Sequence changes in a nanobody directed at a bacterial thioredoxin-like protein

The starting design was a 123-residue nanobody modelled against a bacterial thioredoxin-like fold domain-containing protein, possibly a single domain of it. All structures and binding effects described here came from computation, not experiment.

Target sequence: MKIELYRTILCPRCLLVSRALQKIVAHSPHLELETIEVATNLMRTRKAGIKTVPTIKIGNDVLTGLILTPRMIHRFIEKHLQDNDSGPT

Starting nanobody: QVQLVETGGGLVQAGGSLRLSCVASGGTFIIKNHGWFRQAPGKERDFVAGIVLPDGRTYYQDSVKGRFTISRDNAKNTVYLQMNSLKPEDTAVYYCKAYLKESPYDPDYTDVWGRGTLVTVSS

Residues were numbered sequentially along each chain, not by an antibody scheme. The nanobody sat across a target helix (Q22, V25, A26, H27), the following loop (P29, H30) and a strand (L31 to L33). In CDR1, K32 rested on target A26, while N33 hydrogen-bonded to the helix backbone. Binder F37, F47, V52 and Y59 gathered around the loop, and framework W113 lay against target E32. From CDR3, Y99 covered the helix, K97 and D111 bonded to the strand backbone, and D108 paired with target R7. Each mutant was made from, and compared with, the best design so far, called the parent sequence.

(1) For the Y99E+D108I mutant, binding probably deteriorated sharply. In the parent sequence, Y99 had packed against target V25 and A26, and D108 had formed a salt bridge with target R7 and a hydrogen bond with Q22. No reliable pose emerged, so the loss of these contacts could only be inferred, and neither swap could be singled out.

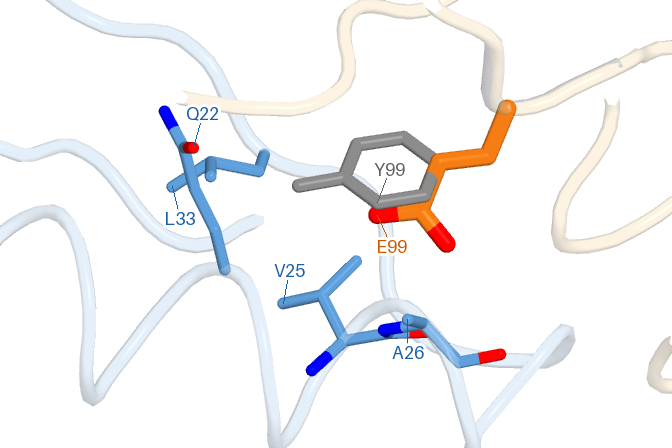
Y99E laid onto the parent pose near target Q22, V25, A26 and L33, with the old side chain gray, the new one orange and target residues blue. In every panel, a dashed line is a polar contact in that particular model; a bond that most other predictions lack is treated as absent in the text.

(2) Predicted affinity after N33D+Y109N was greatly reduced. Binder N33 had bonded to the backbone of target V25 and A26 and leaned on P29, whereas binder Y109 had only grazed target Q22. The mutant could not be placed with confidence. Position 33 had more to lose, but the pair did not isolate it.

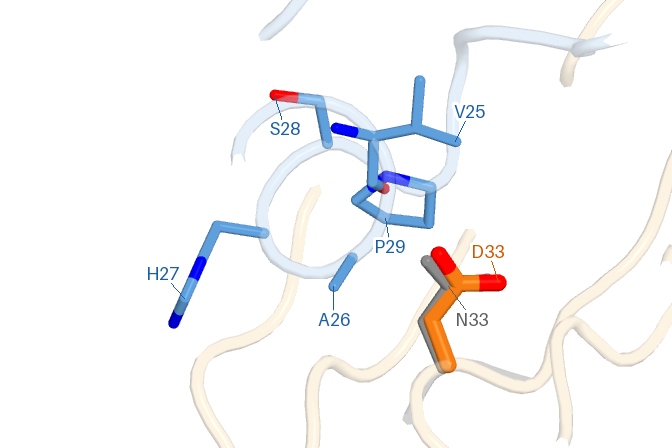
N33D laid onto the parent pose beside target residues V25 to P29.

(3) In this binder, P107D+D111Y did not appreciably alter computed binding. CDR3 position 107 exchanged a faint contact with target Q22 for a hydrogen bond from its backbone to target R19. Binder Y111 kept the bond to the target L33 backbone and added packing against E32 and L33. The extra contacts brought no net benefit, and neither swap was kept.

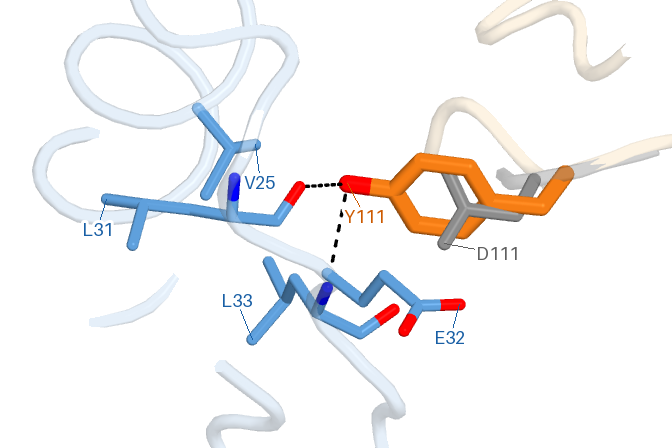
D111Y beside target V25, L31, E32 and L33.

(4) L100I against the parent sequence was a tie in modelled binding. Neither isomer at this CDR3 position held a steady target contact, and although binder D108 gained packing against target Q22, the parent sequence stood.

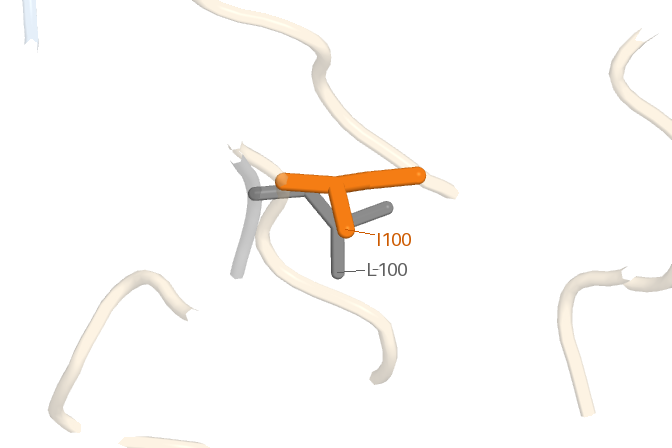
L100I, with no target residue near enough to be drawn.

(5) For the G50Y mutant, binding probably weakened severely. This CDR2 glycine had only brushed target P29, and the mutant yielded no dependable pose. A plausible inference was that the target loop approached too closely to leave room for an aromatic ring.

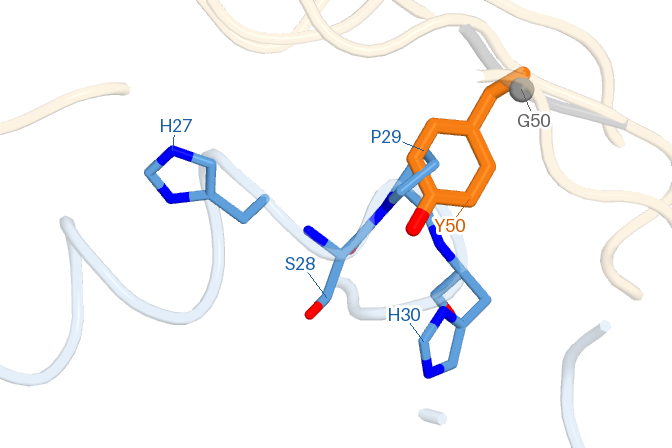
G50Y laid onto the parent pose beside target H27, S28, P29 and H30.

(6) Predicted affinity after D111N was improved. The CDR3 asparagine preserved the hydrogen bond to the target L33 backbone and also settled against target E32. Removing a negative charge beside that glutamate, with almost no change in size, may have eased repulsion. The swap was carried forward.

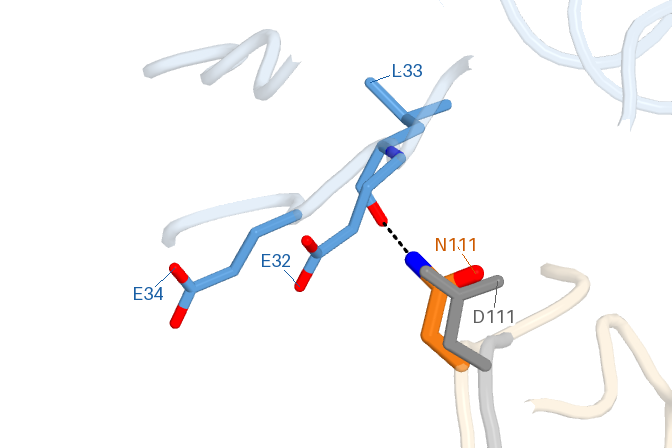
D111N beside target E32, L33 and E34.

(7) In this binder, Y109P left computed binding about the same. In the new parent sequence, the backbone of Y109 hydrogen-bonded to target Q22; proline, which has no backbone NH, packed against Q22 instead. One contact may have offset the other, and the swap was not retained.

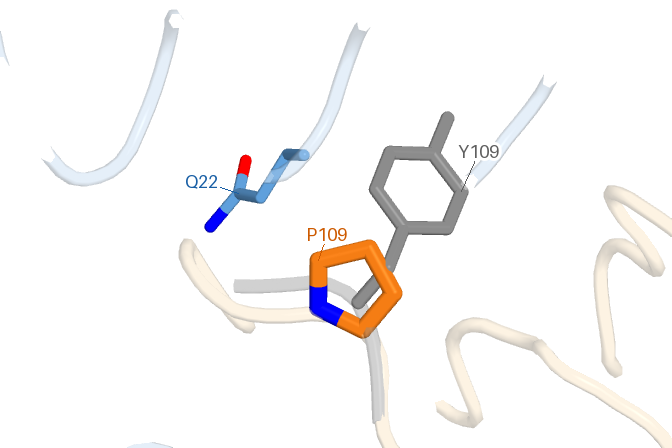
Y109P beside target Q22.

(8) Between T58L+Y109E and the parent sequence, the predicted advantage went to the mutant. Binder E109 kept the backbone bond to target Q22 and added packing there, although binder D108 lost its own bond to that residue. CDR2 position 58 had no stable target contact before or after. The contacts pointed to position 109 without excluding an indirect contribution from T58L, and both swaps were carried forward.

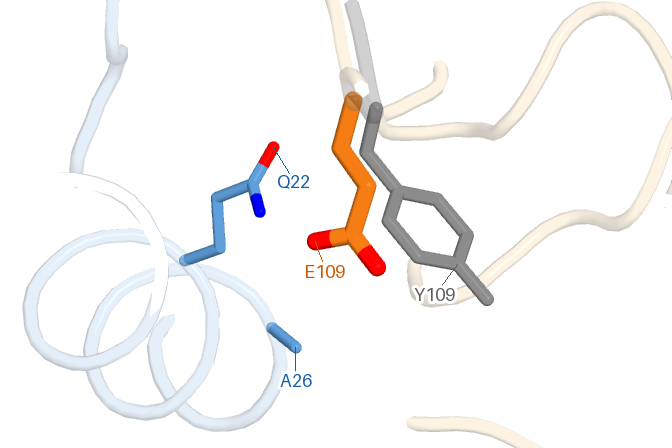
Y109E beside target Q22 and A26.

(9) For the K32F+Y99L mutant, binding probably deteriorated greatly. Binder F32 scarcely reached target A26, on which the lysine had rested, while L99 still covered target V25 and A26. Elsewhere, binder K97 lost its bonds to the backbone of target P29 and L31, and D108 lost its salt bridge, whereas binder Y59 gained contacts with target H30, G87 and P88. This suggested a shift of the whole interface, attributable to either swap or both.

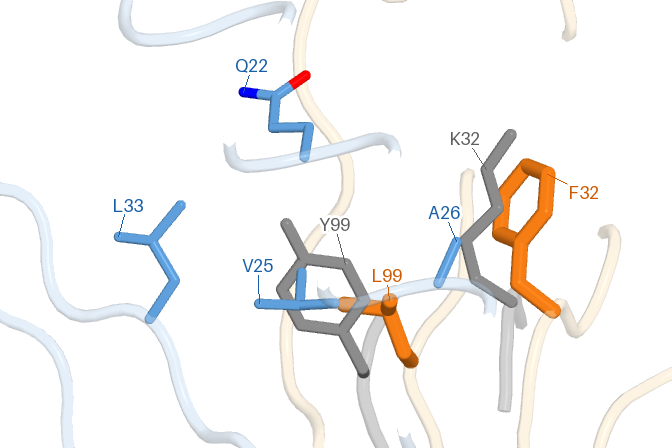
K32F+Y99L with target Q22, V25, A26 and L33.

(10) Expected affinity after D108I+N111K was much reduced. Binder I108 gave up the salt bridge with target R7 and found no lasting replacement. Binder K111 formed a salt bridge with target E32 but dropped the bond to the L33 backbone. Hydrogen bonds from binder E109 to target Q22 and from binder W113 to target E32 also disappeared. The new charge pair evidently could not compensate.

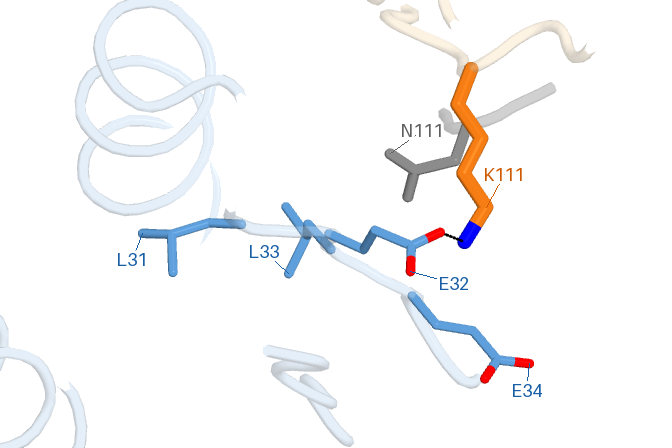
N111K beside target residues L31 to E34.

(11) In this binder, N33D alone strongly reduced predicted binding, and no trustworthy pose remained. Asparagine can donate hydrogen bonds to the backbone carbonyls of target V25 and A26. Aspartate has nearly the same shape but cannot, and its charge would probably be unwelcome at the carbonyl-rich end of a helix. This swap might therefore have sufficed to explain mutant 2.

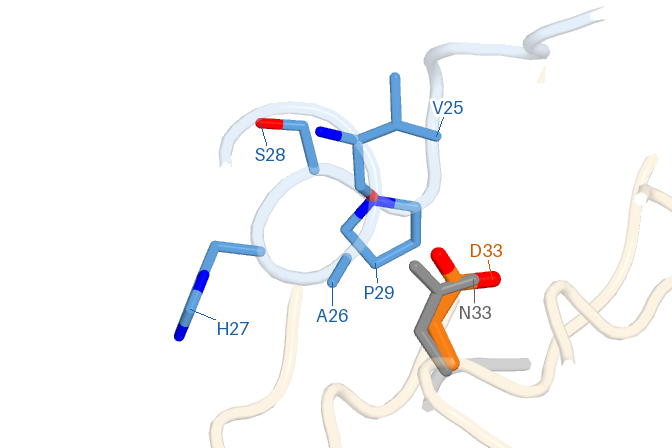
N33D superimposed on the parent pose near target V25, A26, H27, S28 and P29.

(12) Between Y59G+E109N and the parent sequence, modelled binding favored the mutant. Binder N109 kept the backbone bond and packing with target Q22 and added a side-chain hydrogen bond, as two amides readily can. In CDR2, G59 surrendered the tyrosine's contacts with target H27 and P29, but binder R57 took over the bond to the H27 backbone. The gain came despite lost hydrogen bonds from binder K97 and W113. Both swaps were carried forward, their separate contributions unresolved.

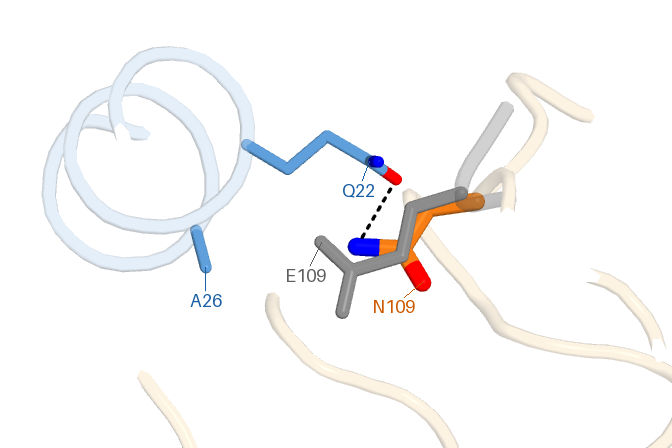
E109N beside target Q22 and A26.

(13) For the D108Y+N109Q mutant, binding probably deteriorated. Binder Y108 lost the salt bridge to target R7 and merely skimmed Q22. Binder Q109, one methylene longer than asparagine, retained the backbone bond and packing with target Q22 but not the side-chain bond. Either loss could have been responsible.

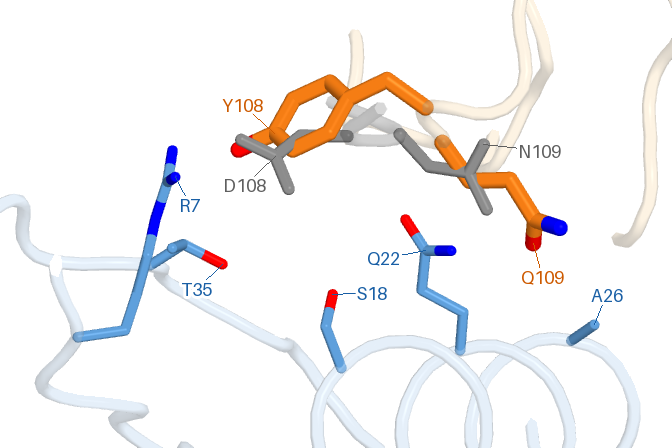
D108Y+N109Q with target R7, S18, Q22, A26 and T35.

(14) Computed affinity after Y99A+P107I fell steeply. Binder A99 no longer reached target V25 and A26, while I107 traded the backbone bond to target Q22 for packing against I9 and L15. The new hydrophobic contacts apparently did not repay those lost on the helix.

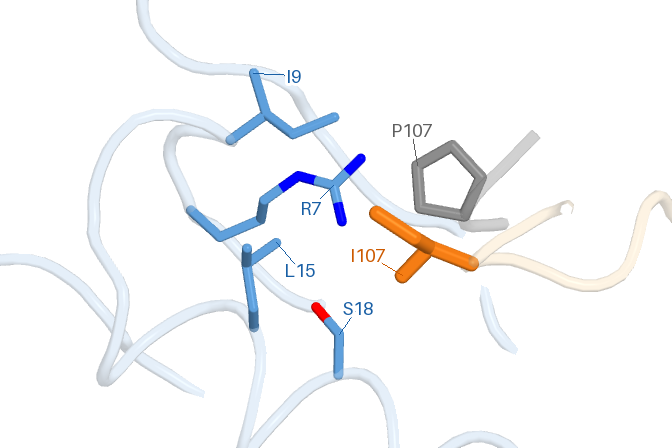
P107I with target R7, I9, L15 and S18.

(15) In this binder, P107Y+N111W greatly reduced predicted binding. Binder Y107 lost the backbone bond to target Q22, yet W111 kept the bond to target L33 and spread over V25, L31 and E32. The contacts alone did not explain so large a decline.

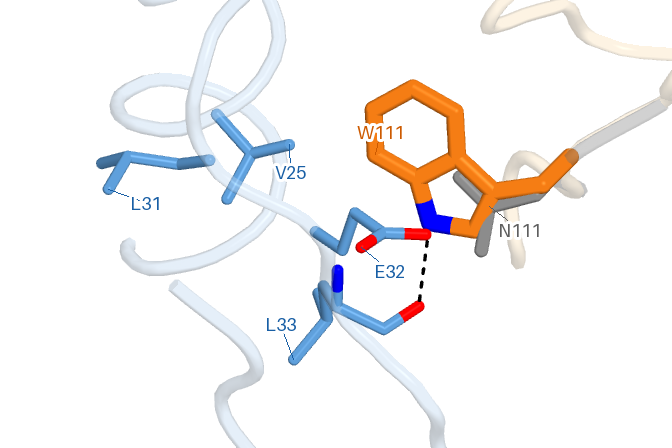
N111W beside target V25, L31, E32 and L33.

(16) Between Y99N+N109E and the parent sequence, the predicted advantage lay heavily with the parent. Binder N99 made only glancing contact with target V25 and A26, and E109 lay against target Q22 without either hydrogen bond. Binder K97 regained its bonds to the target backbone, to no avail. Since an earlier parent had carried E109, removal of the tyrosine seemed the likelier main cause, though it was not isolated.

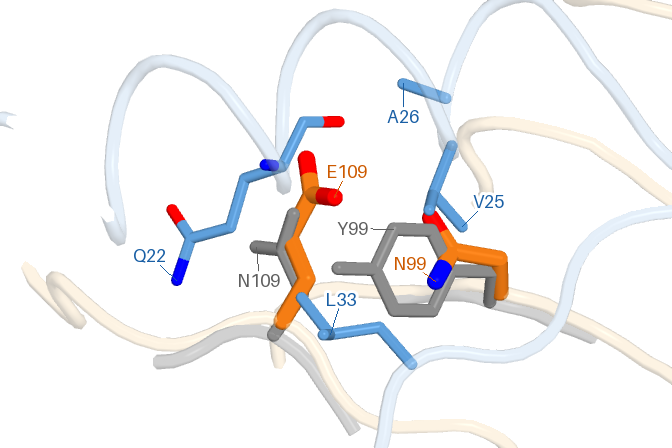
Y99N+N109E with target Q22, V25, A26 and L33.

(17) For the P107G+N109T mutant, binding probably weakened. Binder G107 lost its backbone bond to target Q22, and T109 kept only its backbone bond there. Glycine may also have loosened CDR3. A new salt bridge between framework R45 and target E32 did not make up the difference.

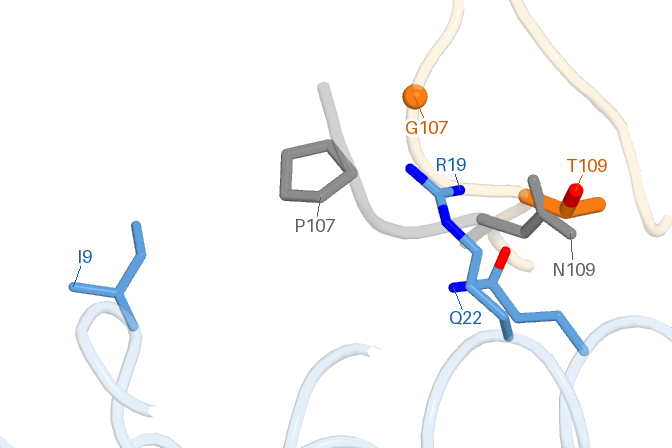
P107G+N109T with target I9, R19 and Q22.

The best design overall was mutant 12, which differed from the start by T58L+Y59G+Y109N+D111N. It was predicted to bind far better than the starting nanobody, with a confidently modelled interface.

Final nanobody: QVQLVETGGGLVQAGGSLRLSCVASGGTFIIKNHGWFRQAPGKERDFVAGIVLPDGRLGYQDSVKGRFTISRDNAKNTVYLQMNSLKPEDTAVYYCKAYLKESPYDPDNTNVWGRGTLVTVSS

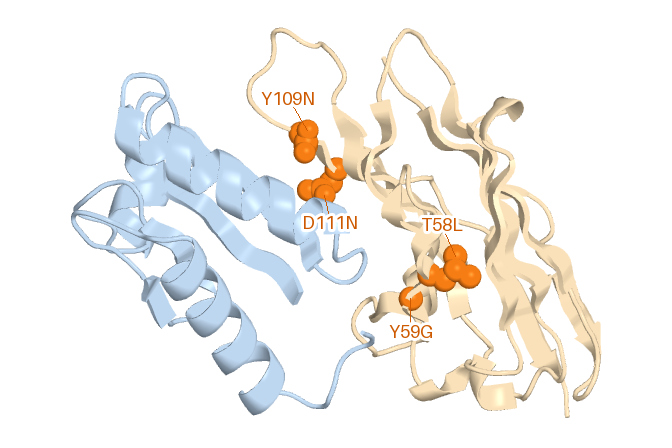
The whole final complex, with the target pale blue, the binder pale orange and side chains that differ from the start as orange spheres.

Overall, the predictions favored a binder that met this target with short, neutral amides: N33 at the backbone of target V25 and A26, N109 at target Q22, and N111 at the backbone of target L33. Single swaps supported positions 33 and 111 directly. Paired swaps further favored an aromatic Y99 over target V25 and A26, an acidic D108 opposite target R7, and P107 with its backbone bonded to target Q22. Binder K32, F47, V52 and R57 completed the interface around the helix end and loop. The predictions disfavored a negative charge at binder position 33 and bulk at 50, along with every pair that replaced Y99 or D108. Additional hydrophobic contacts or a new salt bridge to target E32 were no assurance of better predicted binding.